Side-chain swaps in a nanobody against an HTH cro/C1-type protein

Target, an HTH cro/C1-type domain-containing protein from Eubacteriales (possibly a single domain of it): MERFGVKLRQLREDKGLTQQEFASLLDMNRATISHYESNLSYPCADVLVKMANFFHVSVDQLLGRSGISVDVFDGLTEEQIQSVQEIMRQYRDMNHRLSQYEHSHCES

Starting nanobody: DVQLQESGGGLVQAGGSLRLSCAASGSILGFQLVGWWRQAPGKEREFVARIFNNRDIGLADSVKGRFTISIDSAENTLALQMNRLKPEDTAVYYCFALGRRSYWGQGTQVTVSS

In silico complex, binder last:
Amino acid sequence: MERFGVKLRQLREDKGLTQQEFASLLDMNRATISHYESNLSYPCADVLVKMANFFHVSVDQLLGRSGISVDVFDGLTEEQIQSVQEIMRQYRDMNHRLSQYEHSHCES
Amino acid sequence: DVQLQESGGGLVQAGGSLRLSCAASGSILGFQLVGWWRQAPGKEREFVARIFNNRDIGLADSVKGRFTISIDSAENTLALQMNRLKPEDTAVYYCFALGRRSYWGQGTQVTVSS
Repeated sequence: MERFGVKLRQLREDKGLTQQEFASLLDMNRATISHYESNLSYPCADVLVKMANFFHVSVDQLLGRSGISVDVFDGLTEEQIQSVQEIMRQYRDMNHRLSQYEHSHCES
Repeated sequence: DVQLQESGGGLVQAGGSLRLSCAASGSILGFQLVGWWRQAPGKEREFVARIFNNRDIGLADSVKGRFTISIDSAENTLALQMNRLKPEDTAVYYCFALGRRSYWGQGTQVTVSS
């Protein structure tokens, strides 16, 4: 059974980050990250959400509660990931503009 | 793979300003986090500033109020505006991007004379 500390370490190492680098990026100290990865302490809910957002995973995935571990970019190169993310951004922006047009059109 | 190239370093008097730029081989907006680190001689590399998800800015306490980090999407560059420079800011400054893994530039020297 996977523990939170093991999952956190795996996510950090997959990004190629040292504990110090990861801590600095989250505005935390390295000792705190070390304690989390060693299961010597556990983060509060706001820190869990911060980590989940940082890694683009759900809190359930971070805690090992999900039956499905999804890395939507698994098997893709960095260039391919960037292309997919740009396409997604463009569609979301277009949908936002269309929602505002439809609202305005219905009122006028 | 991903290549990052810093520019804008140099020698400046204390109290002066410099603007660093970082060009990326891929889209700068495609990285979940971009930022700047620095390393002074004989010291560990330290965090300076980052932008997370293209909107969430974090700065080290030692540079708050003096440094500004930004992305120029038209130029596809990450910038660091450094104002009111102090001799303690003397270091090699590294561009950093986090995507599939961490990527680092080669660094640009900033020297602040007293």

The site comprised target residues D14, K15, Q20, E21, S24, L25 and F54 in helices, and G16, L17 and H56 in loops. The starting nanobody also reached target E78, I81 and Q82. Numbering is sequential along each chain and follows no antibody scheme. All structures and binding effects here were computed, and none was measured. Each mutant was built on and compared with the working design, the best one up to that point.

The CDR3 mutant F96Y/S102D underperformed in silico. Binder F96 had packed against target L17 and L25, while S102 hydrogen-bonded to the backbone of target K15 and G16. The mutant had no reliable pose, so either the hydroxyl beside the leucines or the new charge could have been responsible.

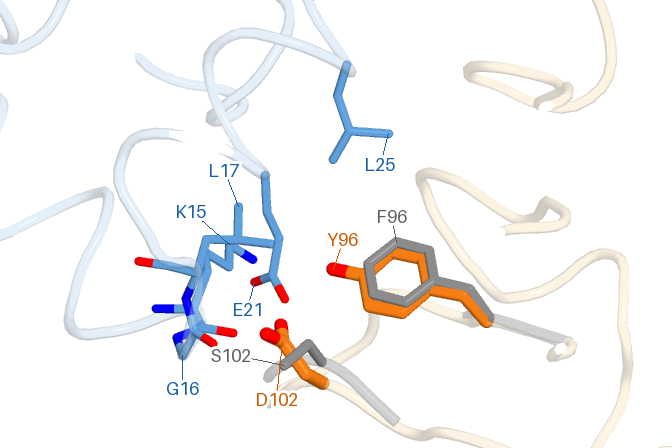
F96Y/S102D laid onto the earlier pose near target K15, G16, L17, E21 and L25, with old side chains gray, new ones orange and target residues blue. The close-ups each come from a single predicted structure, whose polar contacts are dashed; a bond that most other predictions lack is treated as absent in the text.

G99A, in CDR3, was predicted to be neutral. Alanine kept the backbone hydrogen bond to target K15, suggesting room for a methyl group, although binder V2 lost contact with target E78.

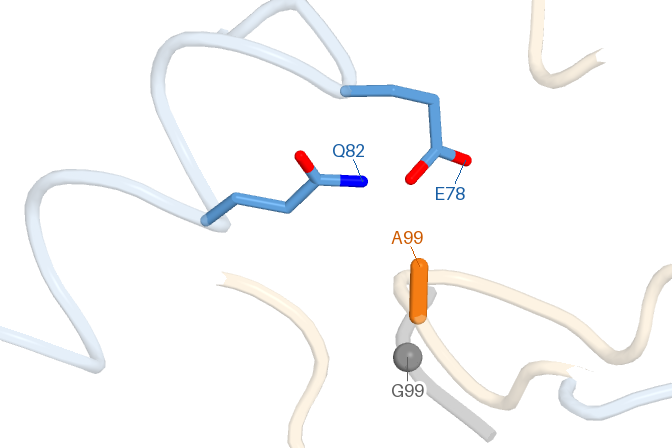
G99A with target E78 and Q82.

F52W, in CDR2, outperformed the starting design in silico. Phenylalanine had packed against target F54, and the larger tryptophan reached L26 and K50 as well. That broader coverage probably outweighed the contact lost between binder L98 and target L17. The mutant became the working design.

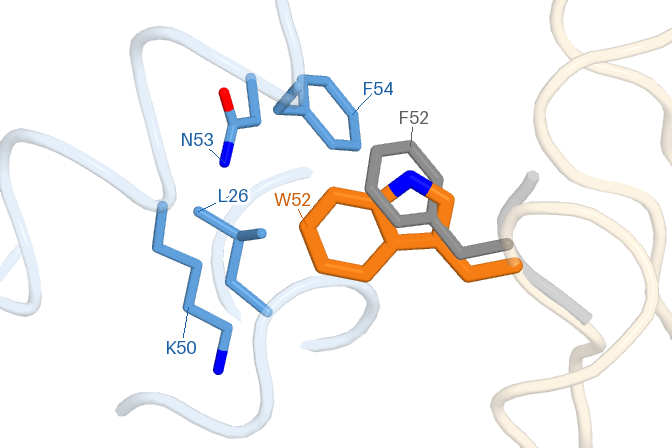
F52W with target L26, K50, N53 and F54.

R50Y/S102G was predicted to be strongly deleterious. Binder R50, in CDR2, had lain against target L25 and hydrogen-bonded to its backbone, while S102 held the backbone of target K15 and G16. No dependable pose emerged, and the effects of a bulky ring and a flexible glycine could not be separated.

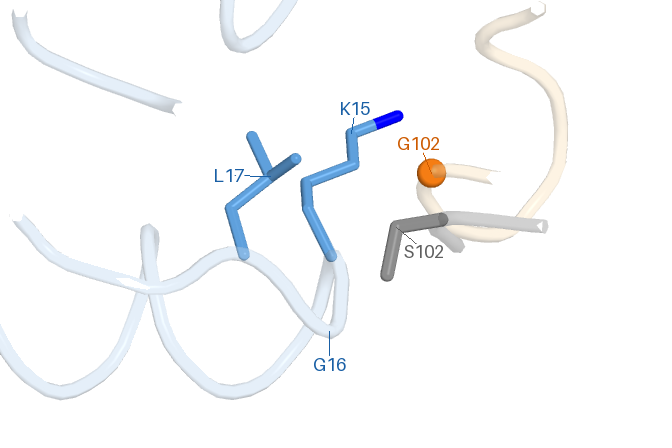
S102G with target K15, G16 and L17.

G26R, in CDR1, made no appreciable difference in silico. Glycine had only grazed target Q82, whereas arginine packed against target E79 and formed a salt bridge with it. A peripheral ion pair may gain little over the same charges in water.

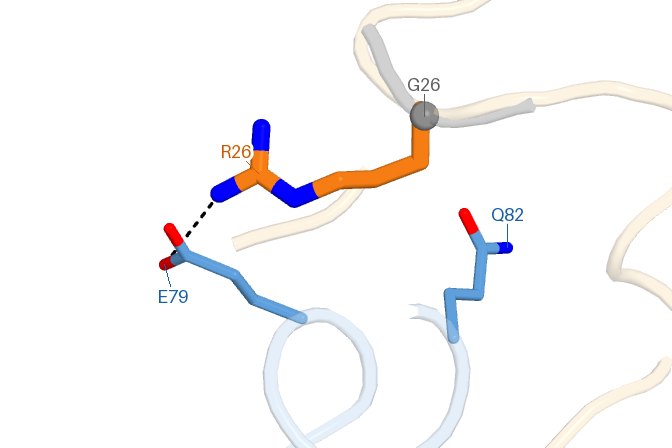
G26R with target E79 and Q82.

For G99S/R100H, in CDR3, the prediction was neutral. Serine retained the backbone hydrogen bond to target K15. Binder R100 had made backbone hydrogen bonds to target K15 and E78 and packed against I81, but histidine merely brushed D14 and K15. Binder L98 regained target L17, while R101 lost K15. The arginine's contacts at position 100 therefore seemed dispensable.

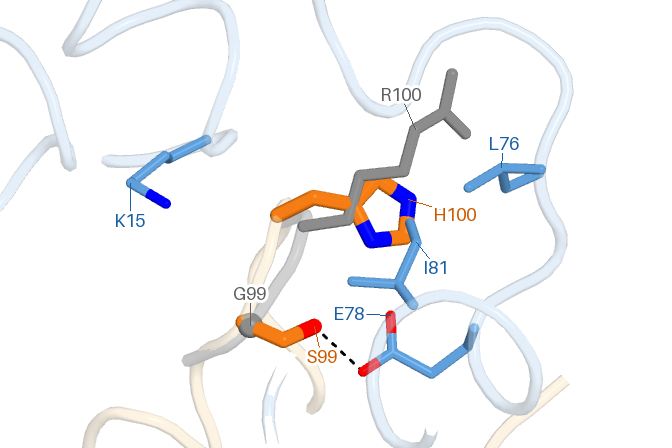
G99S/R100H with target K15, L76, E78 and I81.

R101N/S102P underperformed badly in silico. Binder R101 had rested against target K15, and S102 had paired with that residue backbone to backbone. Proline lacks an amide hydrogen and restricts the chain, which may have disrupted the pairing. Without a credible pose, however, the asparagine could not be excluded as the cause.

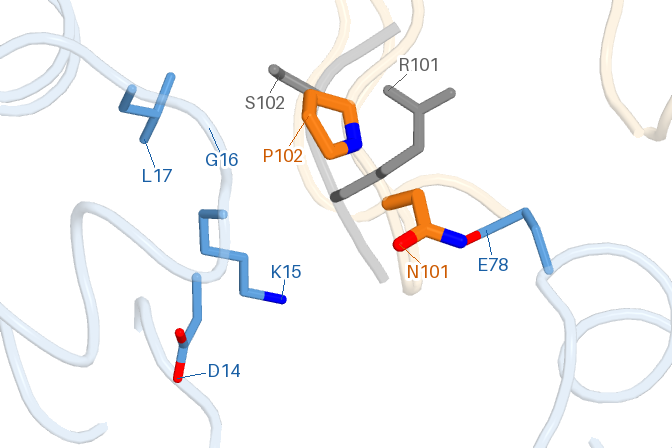
R101N/S102P laid onto the earlier pose near target D14, K15, G16, L17 and E78.

L33G, in CDR1, was predicted to be deleterious. Leucine had packed against target L25, and the glycine mutant could not be placed with confidence. Removing the side chain probably left a gap in the hydrophobic contact or loosened the loop.

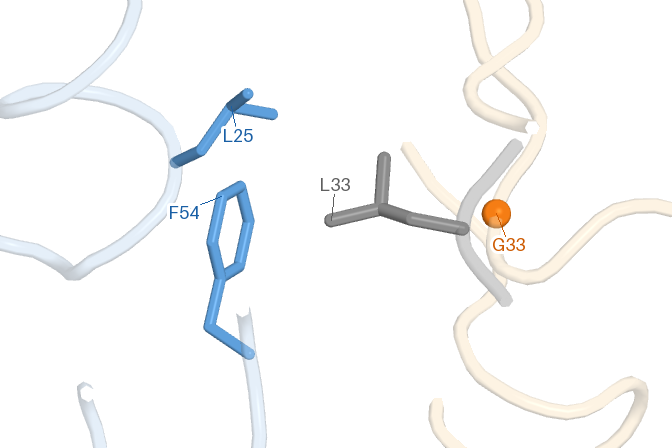
L33G with target L25 and F54.

With S102Y/Y103V, in CDR3, the predicted effect was strongly deleterious. The pair put a large ring where serine had met target K15 and G16, and removed the tyrosine that packed against and hydrogen-bonded to target E78. Crowding at position 102 was plausible, but the pose was too uncertain to show it.

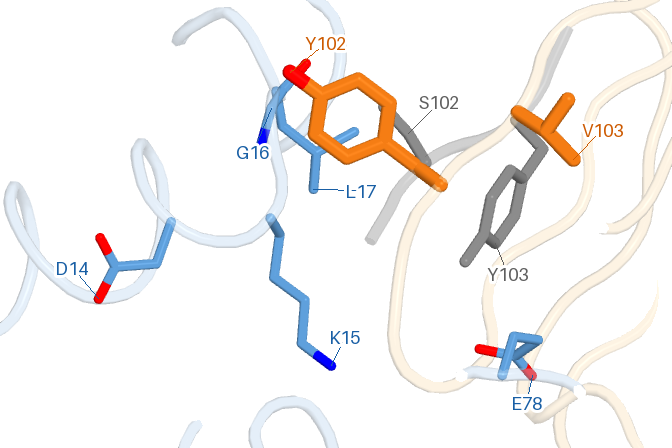
S102Y/Y103V laid onto the earlier pose near target D14, K15, G16, L17 and E78.

L33I/R100E outperformed the working design in silico. Isoleucine kept the leucine's contact with target L25 and added F54. Glutamate gave up the arginine's contacts with target E78 and I81 and only skimmed D14 and K15. Binder L98 regained target L17, and Y103 lost its hydrogen bond to E78. Fuller hydrophobic packing may have helped, but neither swap was tested alone. Both were carried forward.

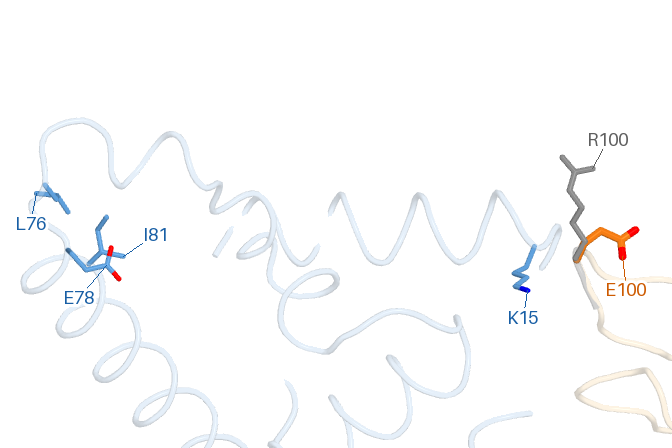
R100E with target K15, L76, E78 and I81.

S102N alone underperformed in silico. Asparagine still hydrogen-bonded to the backbone of target G16 but lost the serine's bonds to K15, including the backbone pairing. Binder W104 came away from target E21, and binder R50 gained a salt bridge with target D27 while nearing the like charge of K50. The larger side chain apparently unsettled a close fit.

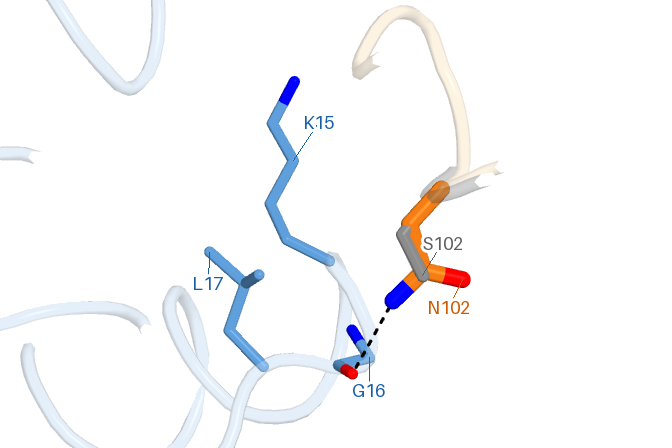
S102N with target K15, G16 and L17, the old binder laid onto the new pose.

S102E was predicted to be strongly deleterious. No trustworthy pose remained once glutamate replaced the serine at target K15 and G16. Its length probably suited this close backbone approach poorly, and its charge may have been unwelcome near target E21.

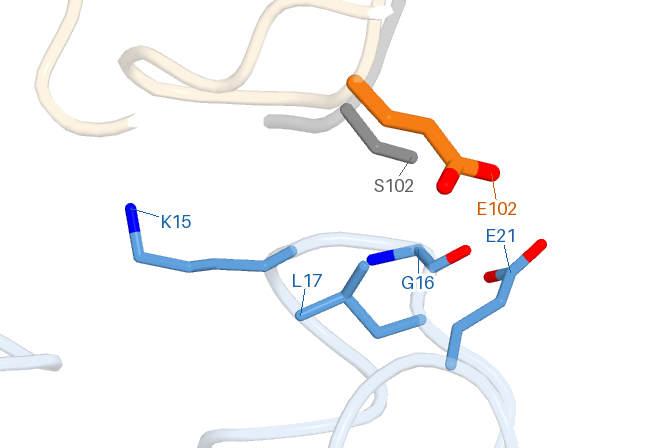
S102E with target K15, G16, L17 and E21.

R50L/F96E underperformed by a wide margin in silico. Leucine could not reproduce the arginine's hydrogen bond to target L25, and glutamate put a charge where binder F96 had covered target L17 and L25. Burying a carboxylate against leucines seemed the likelier cost, though the swaps were not separated and the pose was unresolved.

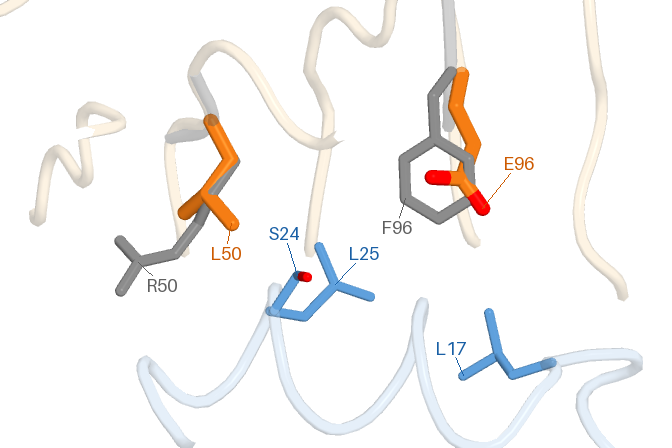
R50L/F96E laid onto the earlier pose near target L17, S24 and L25.

G99V/S102A was predicted to be beneficial. Valine lost the glycine's backbone hydrogen bond and stayed only lightly in touch with target K15. Alanine shed the serine's other hydrogen bonds, kept the backbone pairing with K15 and packed against target L17, which binder L98 no longer contacted. A small nonpolar group may suit that spot, although the gain belonged to the pair. Both swaps entered the working design.

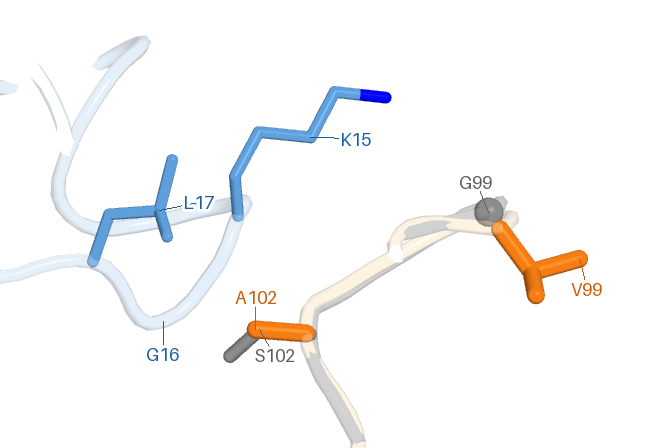
G99V/S102A with target K15, G16 and L17, the old binder laid onto the new pose.

Q32E, in CDR1, underperformed in silico. Glutamine had hydrogen-bonded to the backbone of target F54, whereas glutamate packed against and hydrogen-bonded to H56. Binder I33 lost target L25, and W52 lost target K50. Glutamate's carboxylate cannot donate to a backbone carbonyl, which probably cost the loop an anchor.

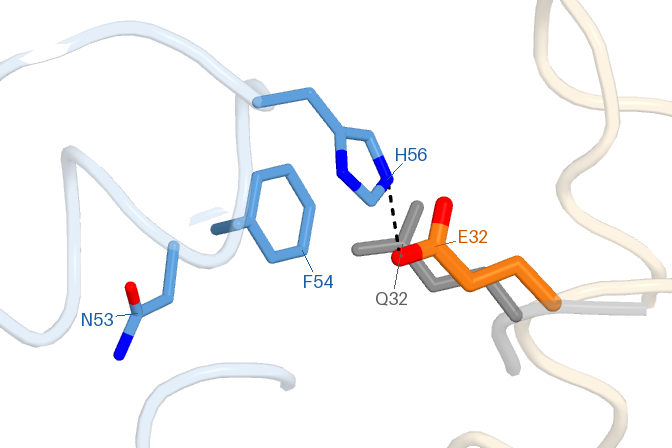
Q32E with target N53, F54 and H56.

The prediction for L98Y, in CDR3, was strongly deleterious. Tyrosine packed against target K15 and F54, as leucine had, and added a hydrogen bond to the F54 backbone. Binder Q32 gained a bond to target H56, while R50 lost its packing against L25. These contacts did not explain so large a drop, though the ring may have strained the fit.

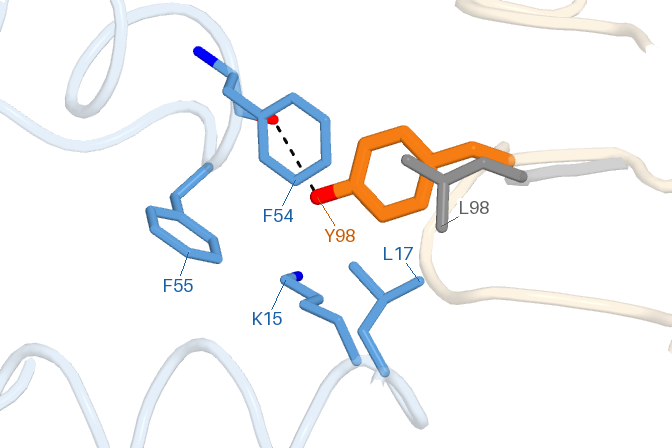
L98Y with target K15, L17, F54 and F55.

R50T performed about as well as the working design in silico. Threonine hardly reached target L25, giving up the arginine's packing and hydrogen bond there and its salt bridge with D27. Binder W52 gained target L25 and lost L26, while I33 lost F54 and F47 lost S24. The arginine's polar contacts appeared to offer little net benefit.

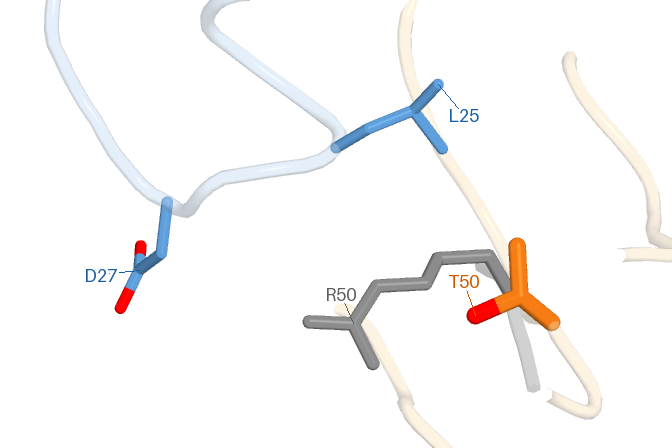
R50T with target L25 and D27.

R50G was predicted to be beneficial. Glycine gave up the same arginine contacts and made no lasting ones of its own. Binder F47 and W52 both gained packing against target L25, with F47 leaving S24 and W52 leaving L26 and K50. Removing the side chain entirely may have let both rings settle onto the leucine. The swap was kept.

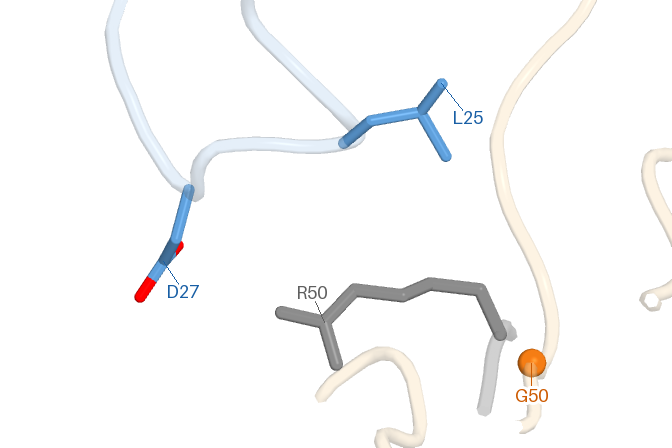
R50G with target L25 and D27.

The best design overall carried L33I/R50G/F52W/G99V/R100E/S102A. It far outperformed the starting nanobody in silico, and its interface was predicted with confidence.

Final nanobody: DVQLQESGGGLVQAGGSLRLSCAASGSILGFQIVGWWRQAPGKEREFVAGIWNNRDIGLADSVKGRFTISIDSAENTLALQMNRLKPEDTAVYYCFALVERAYWGQGTQVTVSS

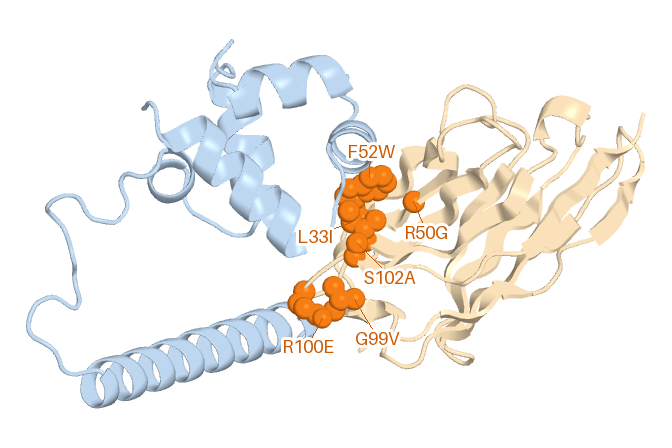
The final complex, with the target pale blue, the binder pale orange and side chains that differ from the start as orange spheres.

The predictions favored a hydrophobic cover over target L17, L25 and F54. Binder I33, W37, F47, W52 and F96 gathered around L25, with F96 also reaching L17, and I33 and L98 covering F54. Tryptophan was preferred at 52, glycine at 50 and an aliphatic side chain at 33. Position 102 favored a small residue, alanine or serine, whose backbone could pair with target K15. Binder Q32 supplied a hydrogen bond to the F54 backbone. The interface was completed by R101 against target K15, framework W37 and W104 against E21, and a backbone hydrogen bond from framework R45 to Q20.

The predictions argued against asparagine or glutamate at binder 102, glycine at 33, glutamate at 32 and tyrosine at 98. Polar replacements for F96 also fared poorly, though only in pairs. Positions 99 and 100 tolerated varied side chains, while salt bridges to target E79 or D27 brought no evident gain. The predictions favored close nonpolar packing and backbone hydrogen bonds over added charge pairs.